Mutating a nanobody against an Exophiala ABM domain-containing protein

The target is an ABM domain-containing protein from Exophiala, possibly just one domain of it: MPIPVLVTVYPESDKVSRVEELVKWVTEEVRKNEPAVSDYRSYEGRGDEPEHTVFMIFFHIENEEELHKRKSLPHHQHIAKVTDEEQLMRRPLKYVVLNGLTQWSR

The starting nanobody is: QVQLVESGGGLVQAGGSLRLSCAASGRPLSIYYMGWFRQAPGKERESVAAISWNGGITHYADSVKGRFTISRDNSKNTVYLQMNSLKPEDTAVYYCAALDSFGGLRAGWYDYWGQGTQVTVSS

Predicted structure:
Amino acid sequence: MPIPVLVTVYPESDKVSRVEELVKWVTEEVRKNEPAVSDYRSYEGRGDEPEHTVFMIFFHIENEEELHKRKSLPHHQHIAKVTDEEQLMRRPLKYVVLNGLTQWSR
Amino acid sequence: QVQLVESGGGLVQAGGSLRLSCAASGRPLSIYYMGWFRQAPGKERESVAAISWNGGITHYADSVKGRFTISRDNSKNTVYLQMNSLKPEDTAVYYCAALDSFGGLRAGWYDYWGQGTQVTVSS
Repeated sequence: MPIPVLVTVYPESDKVSRVEELVKWVTEEVRKNEPAVSDYRSYEGRGDEPEHTVFMIFFHIENEEELHKRKSLPHHQHIAKVTDEEQLMRRPLKYVVLNGLTQWSR
Repeated sequence: QVQLVESGGGLVQAGGSLRLSCAASGRPLSIYYMGWFRQAPGKERESVAAISWNGGITHYADSVKGRFTISRDNSKNTVYLQMNSLKPEDTAVYYCAALDSFGGLRAGWYDYWGQGTQVTVSS
């Protein structure tokens, strides 16, 4: 069964627009080059202050081995390089594998 | 949880070379972005080098660029720091660190740390 994953991205307060560009770029790269990934969506989370801005990326992936293997793909390597060179992040990306708890809809 | 153990430190004359090793256990090293950091007495810890999971991306502090080389051998669960053209200002305790994420040259990002190995460069 595909596993749900949440990735949280923590841009520096003065780099939010640049990180948004990269999130959009990588979304397309994942669509093209990561067939193990499905149900992909991303959100900008805004708080009271610019330093509270995050991006949240939610997707399903076939298994944990695929989650590990994707780190070596060119677009993930590119993101790693750019985020360091341009000092884009206030903290490292956080990956959380999720378990369903509750849900309902109208 | 990964455990990290550094080795290869020692006393060396200026202009000399040393090779540090960082052996990992408990978890495959291939899941971590790895870094080398150092701390001299009375100074804040500073970044030295970092390397991506498969070695495809390397990062170096300006103070060591061209002299130091970070590498990894995931089959041996080990990360290396080759230090050439050593200077007295390279004297420090050197630490290996690991991060399960995209890394770089920021010490505060790394979750797992070794105990350190002393490097002393005499003039």

The site has a helical part, including target H68, K71, H76, Q77, A80, K81 and D84, and a loop part, including E12 and the stretch from M89 to Y95. At the start, the nanobody's CDR1 and CDR2 face the helical part, while CDR3 reaches both. Numbering runs sequentially along each chain, with no antibody scheme. All structures and binding effects here are model predictions, so experiments could show something different.

Mutations always refer to the nanobody. Each design is made from, and compared with, the working design, meaning the best so far.

The first design, S52T in CDR2, gives a predicted loss. S52 hydrogen bonds to target Q77, and with threonine the complex cannot be modelled reliably. The hydroxyl is still available, so the extra methyl may crowd the loop or turn that hydroxyl away.

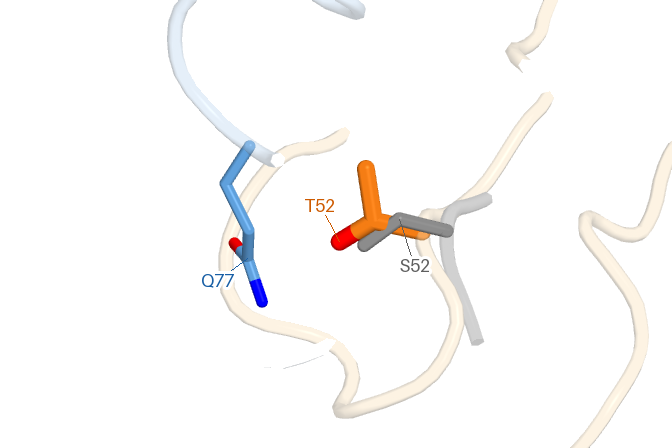
S52T beside target Q77, with the old side chain gray, the new one orange and target residues blue. Only one of the repeated predictions is pictured each time, with dashes for its possible hydrogen bonds; the discussion ignores those that don't recur across predictions.

With G103P and R106A together in CDR3, the modelled interaction gets much weaker. G103 only grazes target D84, while R106 hydrogen bonds to the backbone of target M89. The mutant has no dependable placement. Proline restricts the backbone and alanine cannot make arginine's bond, so either could be responsible.

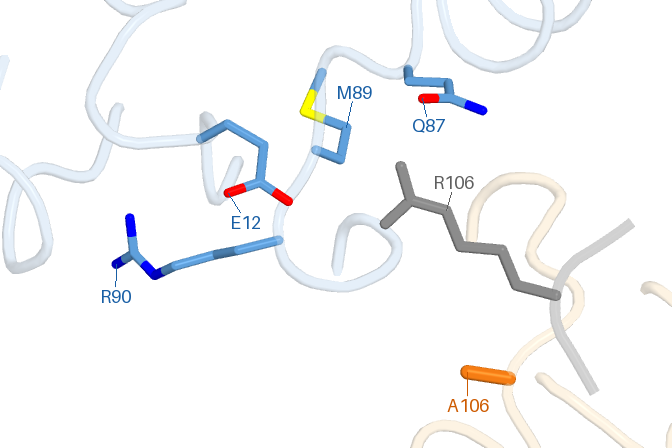
R106A with target E12, Q87, M89 and R90.

I31W in CDR1 brings a large predicted gain and becomes the working design. Like isoleucine, tryptophan rests against target H68 and hydrogen bonds through its backbone to K71. The partners are unchanged, but a broad indole plausibly covers the histidine better. Elsewhere, nanobody R106 picks up a hydrogen bond to target Q87.

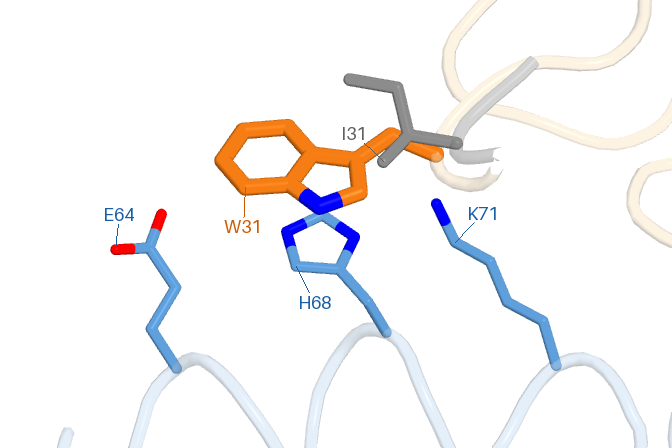
I31W with target E64, H68 and K71.

Y33F, also in CDR1, makes the modelled interaction weaker. Tyrosine has no consistent target contact here, and phenylalanine only brushes target A80. These contacts do not explain the cost of removing the hydroxyl.

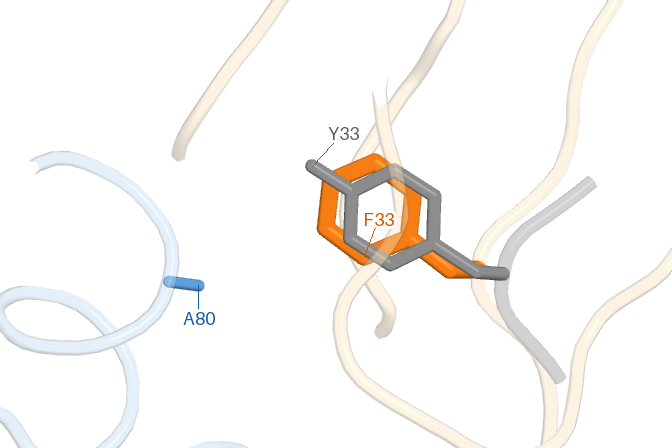
Y33F near target A80.

S101G in CDR3 yields a predicted gain and is carried forward. Serine hydrogen bonds to the backbone of target L93, whereas glycine makes only faint contact with L93 and K94. However, neighbouring F102 now forms a backbone-to-backbone hydrogen bond with L93 and meets target H76, and nanobody L99 reaches target K94. Dropping the side chain seems to let CDR3 settle against the target's main chain, so giving up one hydrogen bond can make way for another.

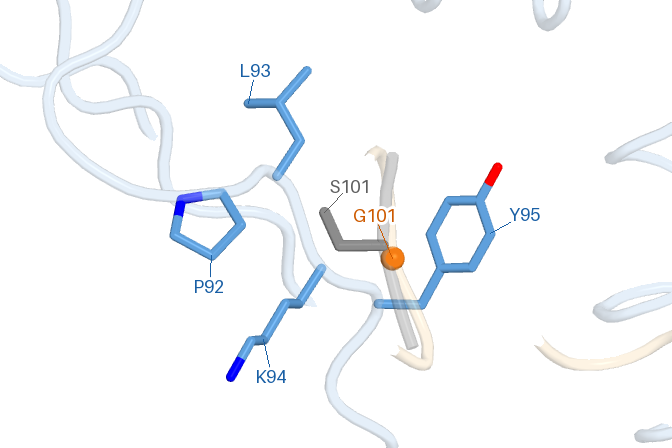
S101G with target P92, L93, K94 and Y95.

For L99R, the result is a large predicted loss. This CDR3 leucine lies against target P92 and K94, and the arginine version has no trustworthy bound arrangement. A long, positive side chain is probably a poor match for a nonpolar proline ring with a lysine close by.

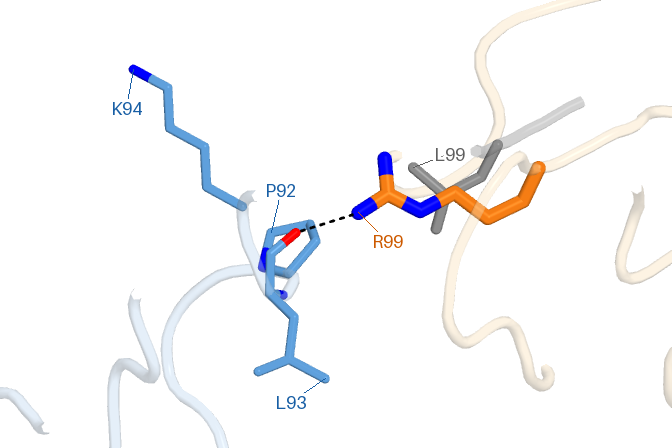
L99R with target P92, L93 and K94.

Y33F, now on the background containing G101, comes out as a predicted loss. In this working design the tyrosine does sit against target A80, and phenylalanine fails to hold that contact. Its slightly shorter reach may matter here.

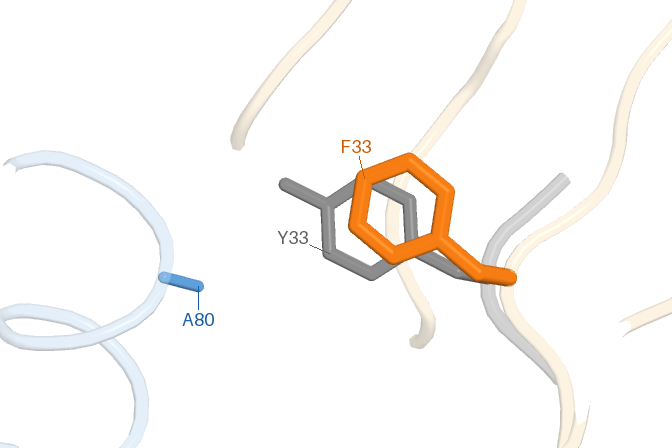
Y33F and target A80 on the G101 background.

The modelled interaction gets weaker with D111E in CDR3. Aspartate forms a salt bridge with target K94, but glutamate finds no lasting partner. Nanobody L99 also leaves K94, and F102 loses both its H76 contact and its backbone bond to L93. The charge is the same, which suggests that one extra methylene is enough to spoil the geometry.

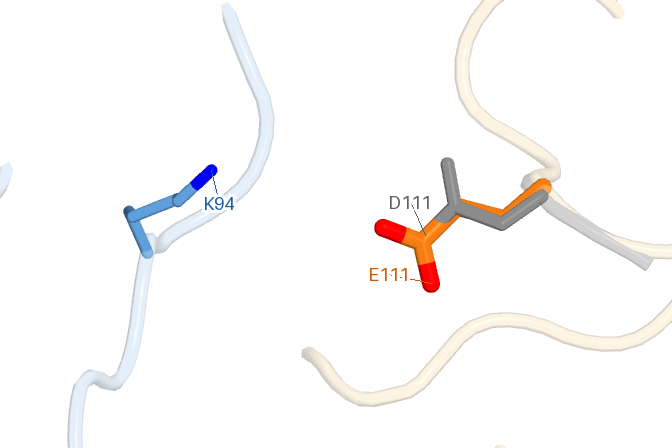
D111E with target K94.

Combining Y33F with L105F in CDR3 makes the modelled interaction stronger, and both mutations enter the working design. F105 lies against target D84, which leucine hardly reaches, while F33 keeps only a light touch on A80. Nanobody D100 gains a backbone hydrogen bond to target K94 but gives up its salt bridge with K71. W109 adds contact with target R90, while the L99 contact with K94 and the F102 contact with H76 go. Since Y33F alone is unfavorable on this background, the larger ring at 105 is the likely source of the gain, although L105F is never tested alone.

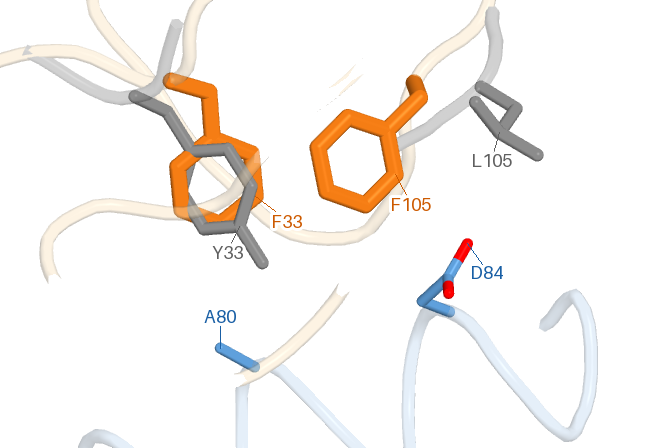
Y33F and L105F with target A80 and D84.

Y110V in CDR3 produces a predicted loss. Neither side chain contacts the target consistently. Still, F105 comes off target D84 and R106 loses the salt bridge it makes with target E12 in the working design, although F33 settles onto A80. The tyrosine may support the shape of CDR3 and so position its neighbours.

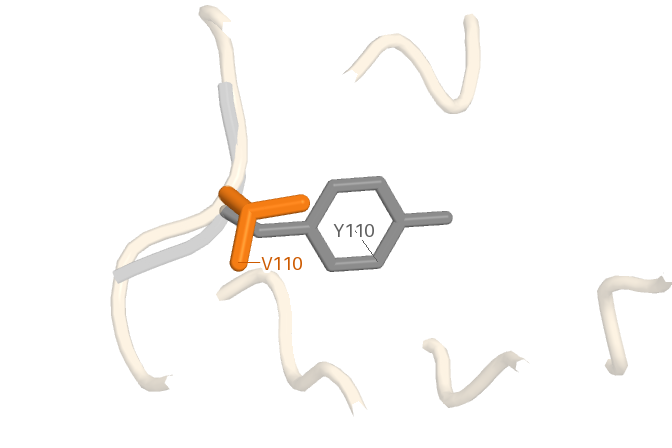
Y110V, with no target residue near enough to be drawn.

R106T leaves the modelled interaction much weaker. Arginine links to both target E12 and the M89 backbone, and short, uncharged threonine holds neither. The nanobody shifts, with R27 and W31 meeting target E64 and L99 regaining K94, while contacts from I57 to K81, H59 to D84 and D100 to K94 are lost. Arginine's reach and charge appear to anchor this edge of the interface.

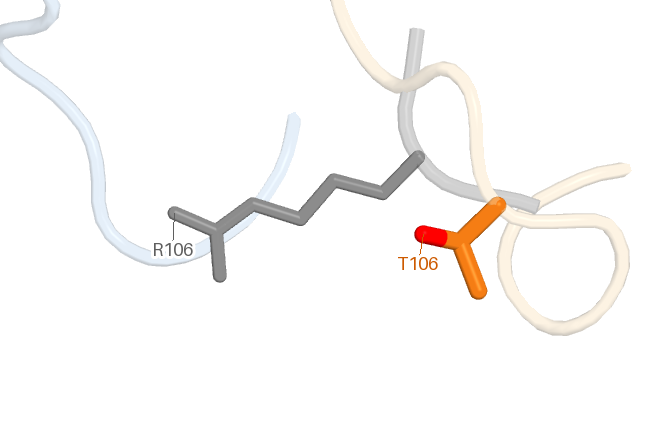
R106T, with the earlier nanobody overlaid on the new pose and no target residue near enough to be drawn.

A large predicted loss follows from F102R. The phenylalanine sits among target A80, L93 and Y95. Arginine keeps A80, L93 and the backbone bond, and exchanges Y95 for I79. Further away, D100 loses its bond to target K94, F105 leaves D84 and R106 loses its bond to M89. Placing a charge among these mostly nonpolar side chains is probably costly and may unsettle the loop.

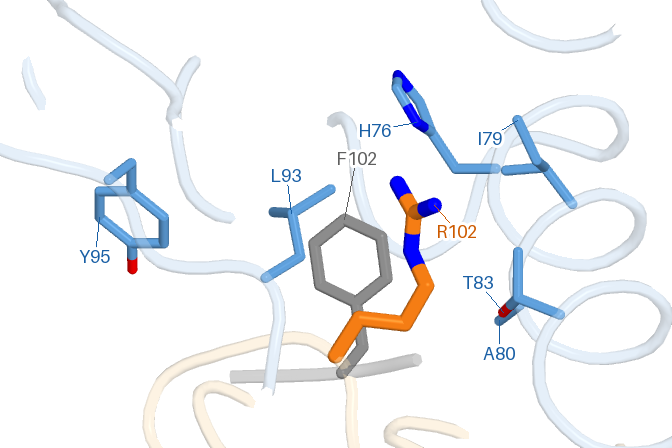
F102R with target H76, I79, A80, T83, L93 and Y95.

With F102Y, the modelled interaction gets weaker. Tyrosine hydrogen bonds to target H76, touches I79 and keeps A80, L93 and the backbone bond, but loses Y95. Nanobody F33 gains contact with A80, and W53 and I57 with Q77. In return, H59 and F105 no longer lie against target D84, and D100 loses its bond to K94. The hydroxyl seems to find a partner at the expense of the wider fit.

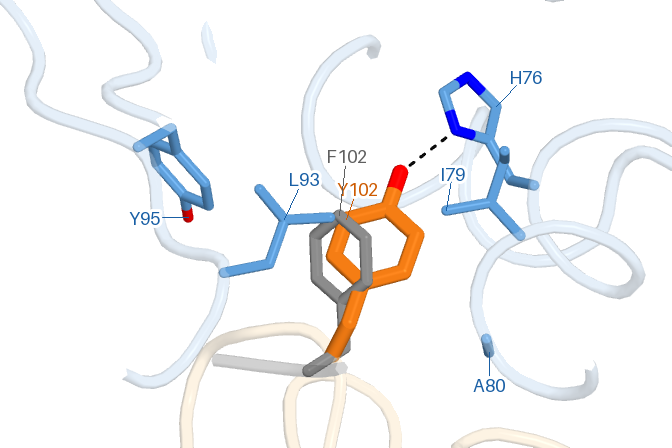
F102Y with target H76, I79, A80, L93 and Y95.

Pairing W31L with F33A results in a large predicted loss. Before the change, W31 contacts target H68 and K71, and F33 just skims A80. Afterwards, the nanobody cannot be placed with any certainty. CDR1 loses two aromatic rings at once, and this design cannot separate their effects.

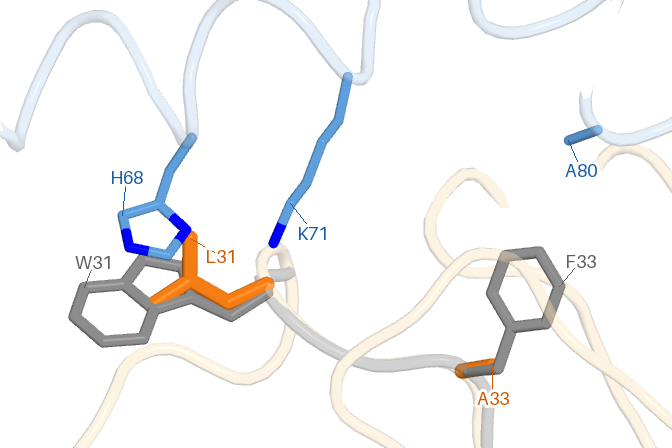
W31L and F33A overlaid on the earlier design's pose, with target H68, K71 and A80.

When R106N is combined with W109F, the modelled interaction becomes much weaker. Asparagine holds neither target E12 nor M89. Tryptophan spans target M89 through P92, whereas phenylalanine covers only R91 and P92, adding a backbone bond to K94. As with R106T, nanobody R27 and W31 meet target E64, while I57 leaves K81 and D100 loses its K94 bond. That resemblance points toward the missing arginine, but the smaller ring may contribute too.

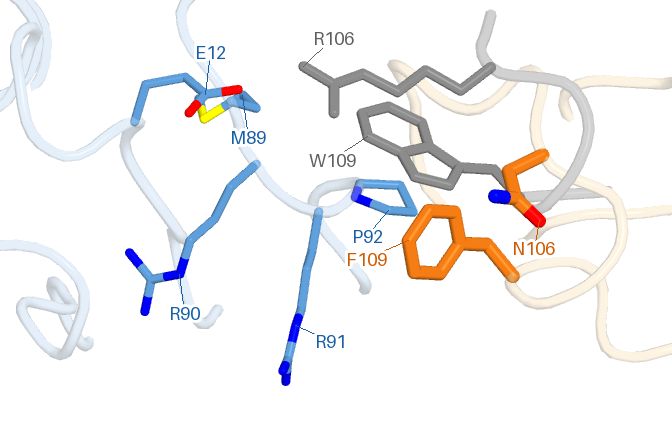
R106N and W109F with target E12, M89, R90, R91 and P92.

F33A on its own is a large predicted loss, with no credible model of the complex. The light contact between F33 and target A80 hardly accounts for that, so the ring may instead brace the nanobody's own loops. This mutation could also be enough to explain the result of its pairing with W31L.

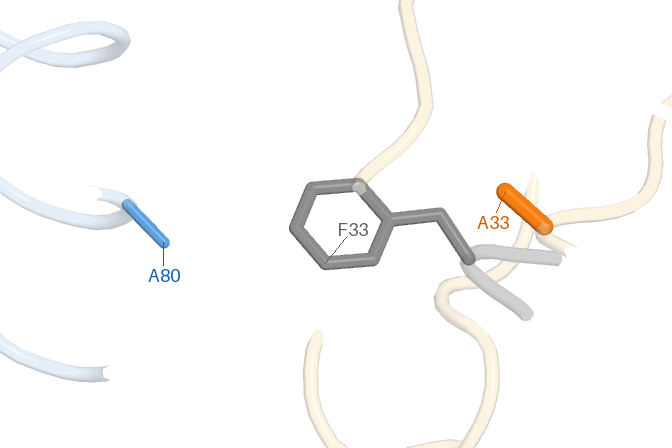
F33A near target A80.

The best design overall carries I31W, Y33F, S101G and L105F. It shows a large predicted gain over the start, and its interface is modelled with confidence: QVQLVESGGGLVQAGGSLRLSCAASGRPLSWYFMGWFRQAPGKERESVAAISWNGGITHYADSVKGRFTISRDNSKNTVYLQMNSLKPEDTAVYYCAALDGFGGFRAGWYDYWGQGTQVTVSS

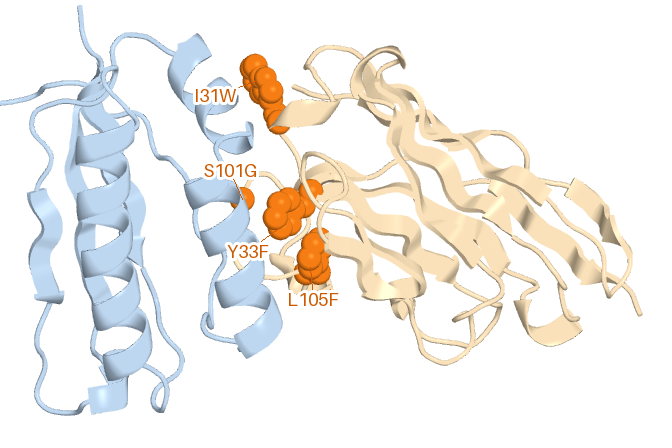
The final complex, with the target pale blue, the nanobody pale orange and side chains that differ from the start as orange spheres.

On the helical part of this target, the predictions favor tryptophan at nanobody position 31 against H68 and, probably, phenylalanine at 105 against D84. Nanobody W53, I57 and H59 also contact this surface, though none is varied. Position 102 bridges the helix and loop, where phenylalanine does better than tyrosine and much better than arginine.

Along the target's loops, they favor leucine at 99 against P92, glycine at 101 to allow backbone pairing with L93, arginine at 106 for E12 and M89, and aspartate at 111 for K94. W109 covers M89 through P92, though it is never changed alone. Aromatic rings are preferred at 33 and 110 despite little direct contact. The changes to avoid are positive charge at 99 or 102, a short side chain at 106, stripping away those supporting rings, and even the conservative-looking S52T and D111E.